A tryptophan on one of the target's strands meets the CDR3 loop of the starting nanobody, at a site of mixed aromatic, aliphatic and charged residues. The target is a DUF861 domain-containing protein from Alphaproteobacteria. All structures and binding effects here are model predictions, and experiments might show something different.

Target sequence: MTETRLDYERDGTTYVGEWAADVGAWRVHYDEWEFCHVLEGVCELTPDGGAPQRYTAGDSFVIEPGFSGVWRVVEPMRKRFVVRIG

Starting nanobody: QVQLQESGGGLVQAGGSLRLSCAKSGRGFIVLKYGWFRQAPGKEREFVAAITWISGRANYADSVKGRFTILRDKGMNTAYLQMNSLEPEDTAVYYCAAILLSPSHNVVETFWGQGTQVTVSS

Computed backbone of the complex, before any changes:
């Protein structure tokens, strides 16, 4: 289960919000840019052909356009994010 | 699964008005932006208007500025295109498009409706 709340938008290209998810794993492909700041929980991002990258509360990271891989929620998590499209 | 359904197309005389609607179905997806595009026979699909969902800022193709207005109803998850002062050159299939944020990991996807015919007679 996931929940998303958007609370800011600028110019139709930049969106800020909060996302929460229970344990699970999904394949993802990003055409957009995303900054993430983990508020609670644990996730691992595994790029295709790469090693898992683990993030927990207090960590920040960027997902660059072109990323393909698996987003795994290891412990129920919540993050603040900035997404930029187009 | 997400579906966009257009309605409101039809036949109208030049100078007339039509209002198109685009309703989104599908749980979990969040609207970032709606757009309207159109395609006349033998031509490429062209941009008509777009509206950002949160702020409500609209932008338009030059050919429709002052005549068309894009509107949103956040409670109904519906976008509208109010088309006034229609000309025969506006005859086309009109497509709704939406940029949505998927419920899994903030993946951004573009969805298209099936289209609705607008015909403007002289």
């Amino acid at each position: 289960m996931t929940e998303t709340r958007l609370d800011y938008e600028r110019d139709g290209t930049t969106y800020v919000g909060e996302w929460a998810a229970d344990v699970g794993a999904w394949r993802v492909h990003y055409d957009e840019w995303e900054f993430c700041h983990v508020l609670e929980g644990v996730c691992e991002l595994t790029p295709d052909g790469g090693a898992p990258q683990r993030y927990t509360a207090g960590d920040s990271f960027v997902i660059e356009p072109g990323f393909s891989g698996v987003w795994r929620v290891v412990e129920p998590m919540r993050k603040r994010f900035v997404v930029r499209i187009g | 699964q997400v579906q966009l359904q257009e309605s409101g197309g039809g036949l109208v005389q030049a100078g007339g008005s039509l209002r198109l609607s685009c309703a989104k179905s599908g749980r979990g997806f969040i609207v970032l932006k709606y757009g309207w595009f159109r395609q006349a026979p033998g031509k490429e699909r062209e941009f008509v208007a777009a509206i950002t969902w949160i702020s409500g800022r609209a932008n338009y193709a030059d050919s429709v500025k002052g005549r068309f207005t894009i509107l949103r109803d956040k409670g109904m998850n519906t976008a509208y295109l109010q088309m006034n002062s229609l000309e025969p050159e506006d005859t086309a299939v009109y497509y709704c498009a939406a940029i949505l944020l998927s419920p899994s990991h903030n993946v951004v996807e573009t969805f298209w409706g099936q289209g609705t015919q607008v015909t403007v007679s002289s």

Numbering runs sequentially along each chain, without an antibody numbering scheme. Every replacement is made in the nanobody, on the best design so far, and is judged against that design.

## Trial 1: position 54

What follows from Ile54 to Leu in CDR2, where the isoleucine rests on the target's Leu6 and Glu9?

The prediction is essentially unchanged, and Ile54 stays. Leucine trades the target's Leu6 for Tyr8, while the binder's Leu32 loses its backbone hydrogen bond to target Tyr15. The similar side chain seems to shift contacts without net gain.

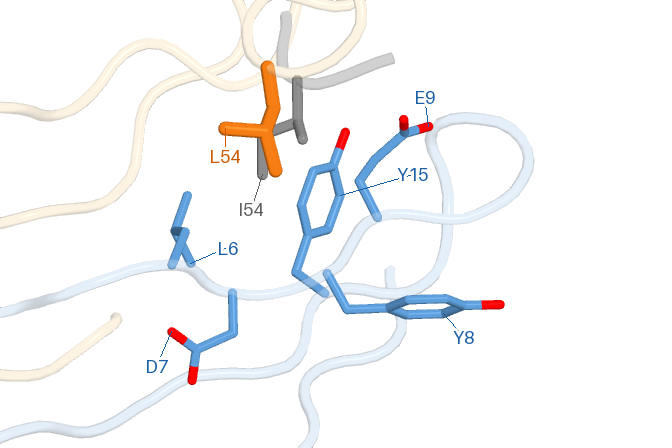
Ile54 to Leu near target Leu6, Tyr8 and Glu9, with the old side chain gray, the new one orange and target residues blue. Here and below, any dashes link polar atoms that lie close in one sampled model; the description keeps to bonds found in a majority of the models.

## Trial 2: position 103

In CDR3, the backbone of Pro103 hydrogen-bonds to the target's Thr2 and Trp19. What does Pro103 to Val do?

The modelled interface improves greatly, and Val103 is carried forward. Valine keeps those bonds, adds a backbone bond to target Thr4 and packs against it. Unlike proline, it has a backbone NH and favors an extended shape, which probably suits pairing with this strand.

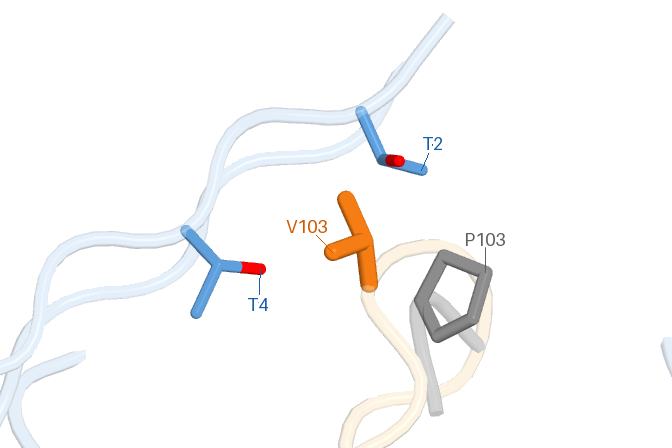
Pro103 to Val, with target Thr2 and Thr4.

## Trial 3: position 106

Asn106 in CDR3 lies against the target's Trp19 and Phe81. How does Asn106 to Thr fare?

It is predicted to bind much more weakly, so Asn106 remains. Threonine keeps both aromatic neighbors and even hydrogen-bonds to target Glu34 and Lys79, so its contacts do not explain the loss.

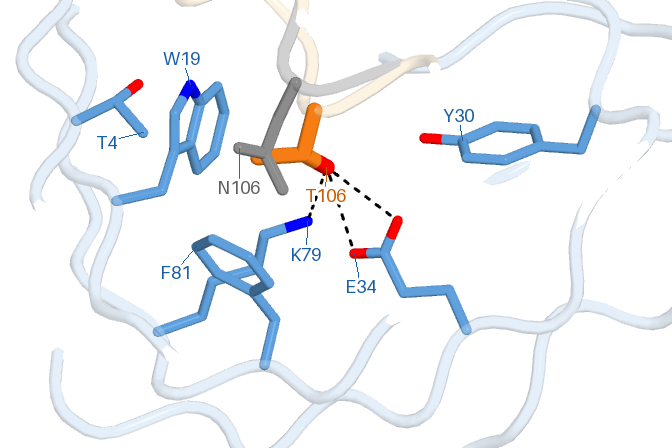
Asn106 to Thr among target Trp19, Glu34, Lys79 and Phe81.

## Trial 4: position 101

What happens with Leu101 to Phe in CDR3, where leucine packs against the target's Leu6?

The design comes out far behind in the prediction and is dropped. The ring contacts target Thr4 instead, the binder's Val103 loses its backbone bond to that residue, and Asn106 loses target Phe81. The bulkier side chain probably pushes the loop out of place.

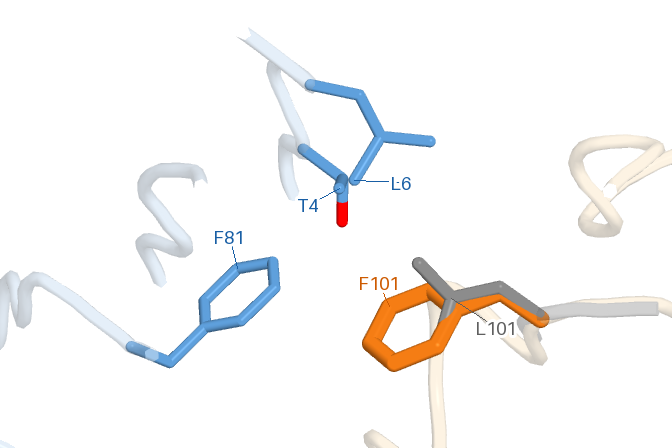
Leu101 to Phe, with target Thr4, Leu6 and Phe81.

## Trial 5: positions 32 and 55

Leu32 in CDR1 packs on the target's Tyr15 and bonds to it through the backbone, while Ser55 in CDR2 hydrogen-bonds to target Glu9. What comes of pairing Leu32 to Met with Ser55 to Ala?

The modelled interface deteriorates, and neither is kept. Methionine preserves the Tyr15 contacts and alanine bonds to Glu9 through its backbone, but the binder's Val103 loses its bond to target Thr2. Either replacement, or both, could be responsible.

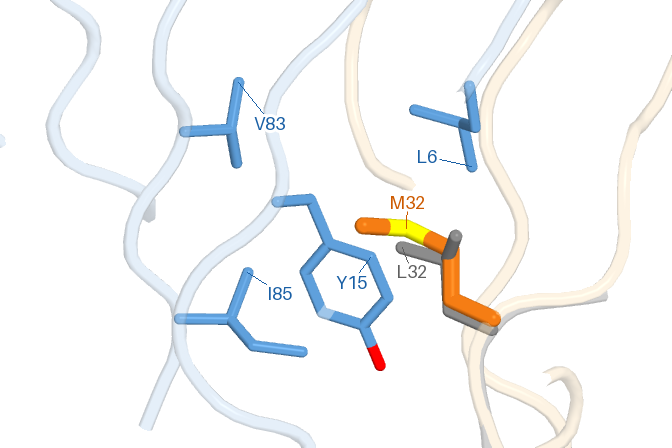
Leu32 to Met, with target Leu6, Tyr15, Val83 and Ile85.

## Trial 6: position 52

Thr52 in CDR2 sits against Gly12 in a target loop. What is the effect of Thr52 to Tyr?

It is predicted to impair binding severely, and Thr52 stays. No reliable bound arrangement emerges, so there are no new contacts to read. A large ring may not fit so close to the target's backbone.

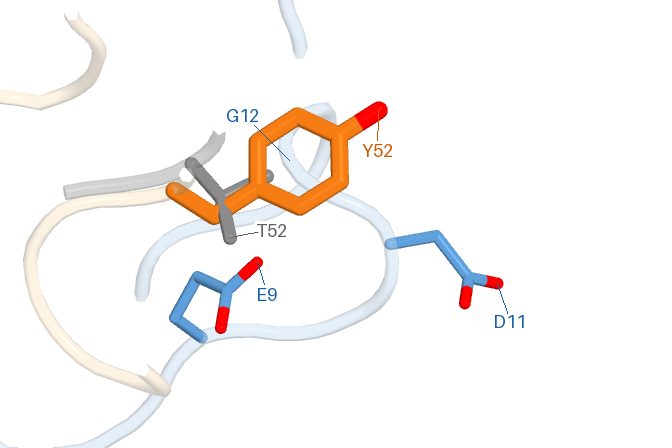
Thr52 to Tyr near target Glu9, Asp11 and Gly12.

## Trial 7: position 106

How does the design respond to Asn106 to Gly, at the residue touching the target's Trp19 and Phe81?

It falls far behind in the prediction and is discarded. The model cannot place the nanobody with confidence. Since threonine also fared badly, asparagine's particular shape and polar tip may be what hold this stretch of CDR3.

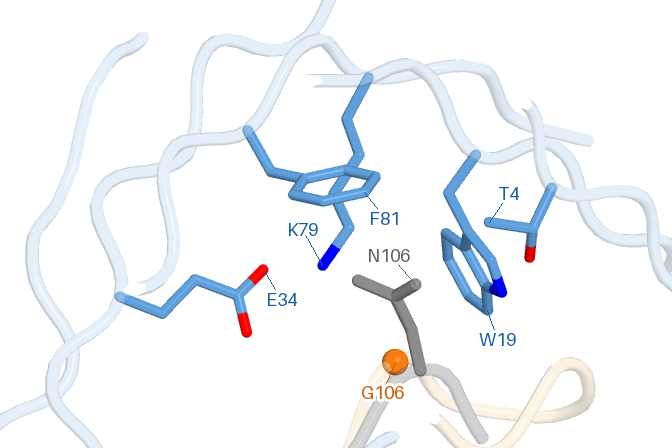
Asn106 to Gly among target Trp19, Lys79 and Phe81.

## Trial 8: position 104

Ser104 in CDR3 only grazes the target's Thr2, Trp19 and Trp26. What does Ser104 to Glu bring?

The design is predicted to bind more tightly, and Glu104 is adopted. Glutamate makes just as little contact, but the binder's Asn106 now packs on and hydrogen-bonds to target Lys79, while Val103 loses its bond to target Thr2. The benefit may be indirect, through a shift in the loop.

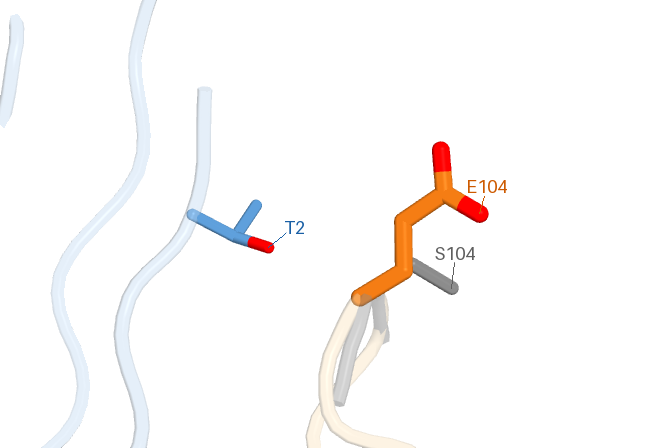
Ser104 to Glu beside target Thr2.

## Trial 9: positions 54 and 105

Ile54 now rests on the target's Glu9, and His105 in CDR3 on target Trp26. What results from Ile54 to Met together with His105 to Thr?

The modelled interface improves, and both are carried forward. Methionine spreads over target Leu6, Tyr8, Glu9 and Tyr15, threonine keeps the Trp26 contact, and the binder's Val103 regains its bond to target Thr2. Methionine's flexible reach may suit this largely nonpolar patch better than the branched side chains, but the credit cannot be divided between the two replacements.

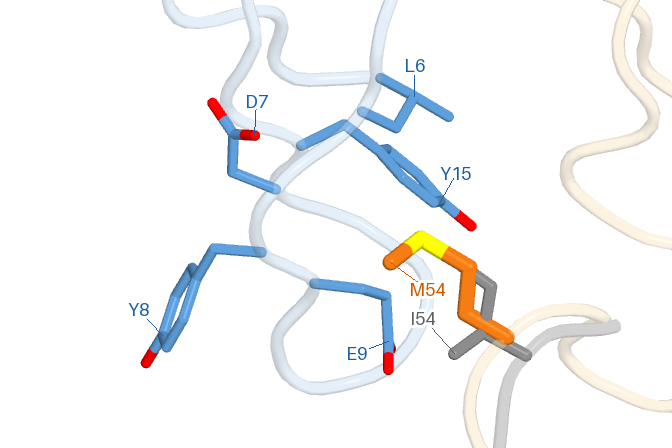
Ile54 to Met, with target Leu6, Tyr8, Glu9 and Tyr15.

## Trial 10: position 99

Ile99 in CDR3 packs against the target's Ile85. Where does Ile99 to Pro leave the design?

It comes out about level in the prediction, so Ile99 stays. Proline still touches Ile85. The binder's Lys33 and Ser55 gain hydrogen bonds to target Gly12 and Glu9, while Thr52 and Met54 lose some packing, and these changes may cancel.

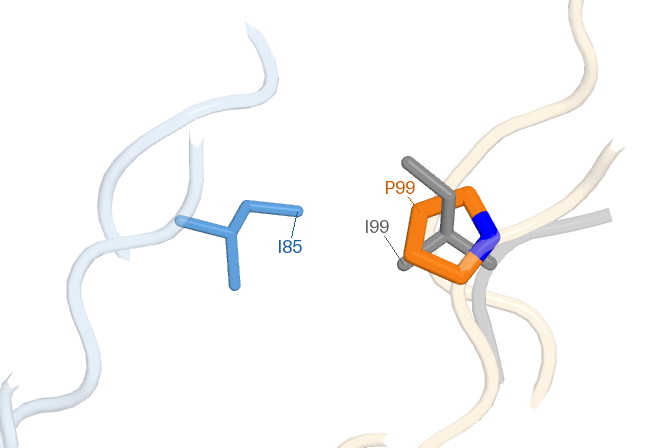
Ile99 to Pro beside target Ile85.

## Trial 11: position 32

What does Leu32 to Phe do, given the leucine's packing and backbone bond with the target's Tyr15?

Binding is predicted to weaken, and Leu32 is retained. Phenylalanine keeps the Tyr15 contacts and reaches target Leu6, but the binder's Leu101 loses Leu6 and Met54 loses Tyr15. The ring seems to crowd its neighbors off a shared patch.

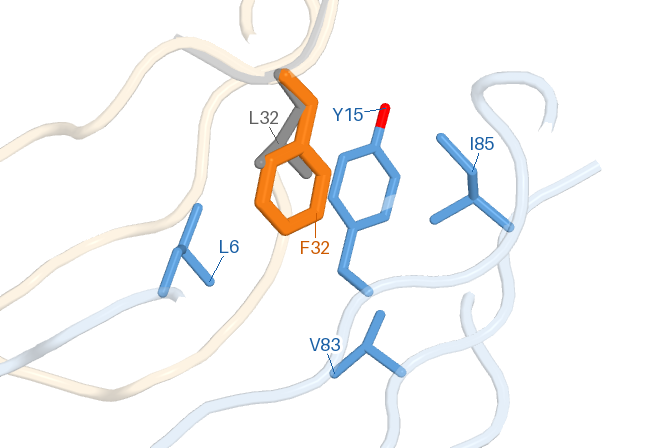
Leu32 to Phe, with target Leu6 and Tyr15.

## Trial 12: position 55

Ser55 now makes only slight contact with the target's Glu9. How does Ser55 to Asp turn out?

The modelled interface deteriorates, and serine stays. Aspartate puts a negative charge close to that of Glu9, so repulsion is the likely cause.

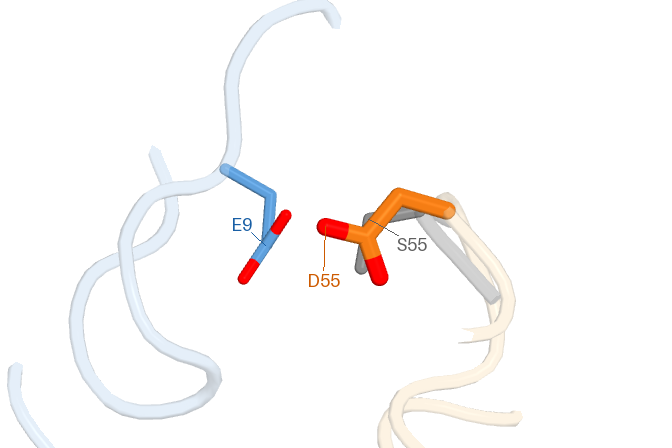
Ser55 to Asp beside target Glu9.

## Trial 13: position 99

What comes of Ile99 to Leu, at the contact with the target's Ile85?

This replacement is predicted to impair binding and is set aside. Leucine still meets Ile85, but the binder's Met54 loses target Tyr15. That also happened with proline at no net cost, so it is not a full explanation.

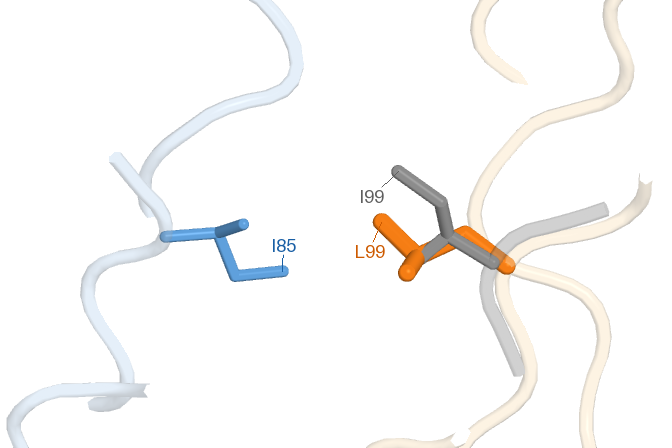
Ile99 to Leu beside target Ile85.

## Trial 14: positions 55 and 101

Ser55 lightly brushes the target's Glu9, and Leu101 packs on target Leu6 and Phe81. What follows from Ser55 to His with Leu101 to His?

The pair comes out far behind in the prediction, and neither is kept. His55 packs on and hydrogen-bonds to Glu9, but His101 leaves its hydrophobic partners for target Thr4, and the binder's Val103 loses its backbone bond there. The resemblance to Leu101 to Phe suggests that a ring fits poorly at 101, although His55 may contribute.

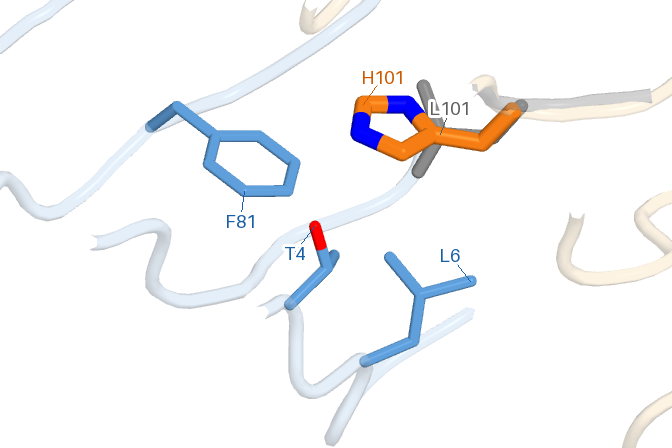
Leu101 to His, with target Thr4, Leu6 and Phe81.

## Trial 15: position 32

How does Leu32 to Glu fare, where leucine lies against the target's Tyr15 and bonds to it through the backbone?

The design is predicted to bind far more weakly, so Leu32 stays. The model finds no dependable way to seat it on the target. A charge is probably costly in this nonpolar spot, where leucine's size and character both seem to matter.

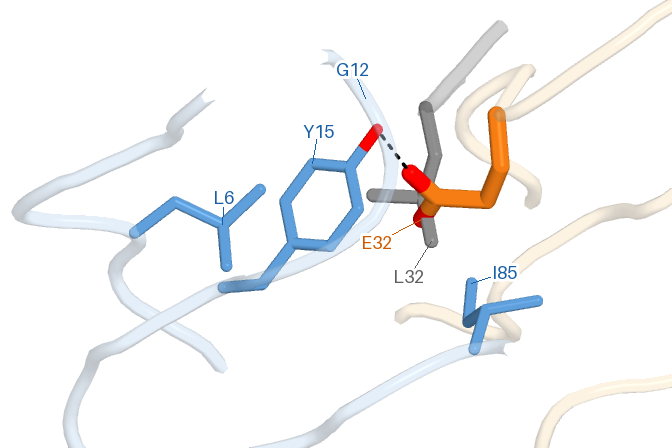
Leu32 to Glu near target Leu6, Tyr15 and Ile85.

## Trial 16: position 103

Val103 packs on the target's Thr4 and makes backbone bonds to target Thr2, Thr4 and Trp19. What does Val103 to Ile do?

The prediction holds steady, and Val103 remains. Isoleucine makes the same contacts, which suggests that the backbone bonds and a branched side chain matter more than an extra carbon.

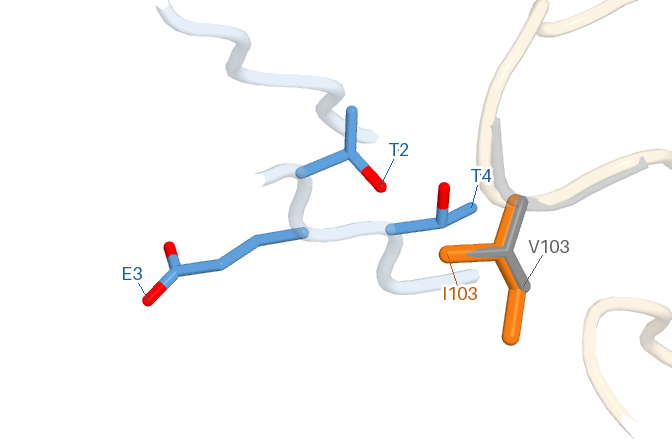
Val103 to Ile, with target Thr2, Glu3 and Thr4.

## What this target wants

The best design overall combines Ile54 to Met, Pro103 to Val, Ser104 to Glu and His105 to Thr. It comes out far ahead of the start in the prediction, with a confidently modelled interface.

Final nanobody: QVQLQESGGGLVQAGGSLRLSCAKSGRGFIVLKYGWFRQAPGKEREFVAAITWMSGRANYADSVKGRFTILRDKGMNTAYLQMNSLEPEDTAVYYCAAILLSVETNVVETFWGQGTQVTVSS

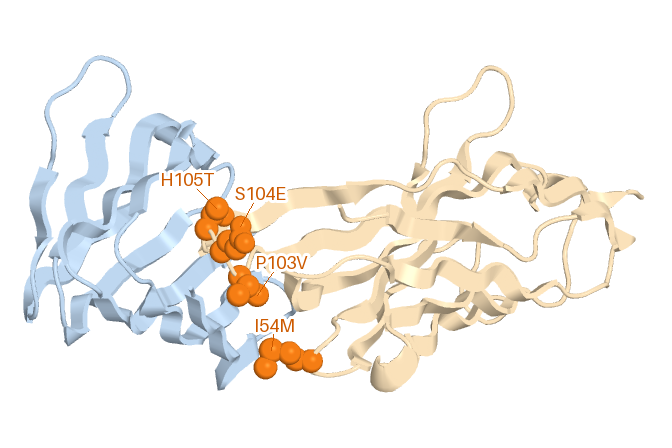
The final complex, with the target pale blue, the binder pale orange and side chains that differ from the start as orange spheres.

In CDR3, the predictions favor valine or isoleucine at 103, with backbone bonds to target Thr2, Thr4 and Trp19, and Asn106 against target Trp19, Lys79 and Phe81. Glu104 is favored despite little direct contact. The binder's Val107 and Val108, never varied, cover target Val28, Tyr30, Glu32 and Ile85.

Around the target's Leu6 and Tyr15, the predictions favor aliphatic side chains: Leu32, Leu101 and Met54, the last supported only together with Thr105 on target Trp26. Isoleucine or proline at 99 suits target Ile85, and the small, neutral Thr52 and Ser55 suit the area around target Glu9 and Gly12.

They disfavor rings at binder positions 32, 52 and 101, negative charge at 32 or 55, leucine at 99, and threonine or glycine at 106. Added hydrogen bonds alone do not ensure a better prediction, so a replacement is best judged by what its neighbors keep as well as by what it gains.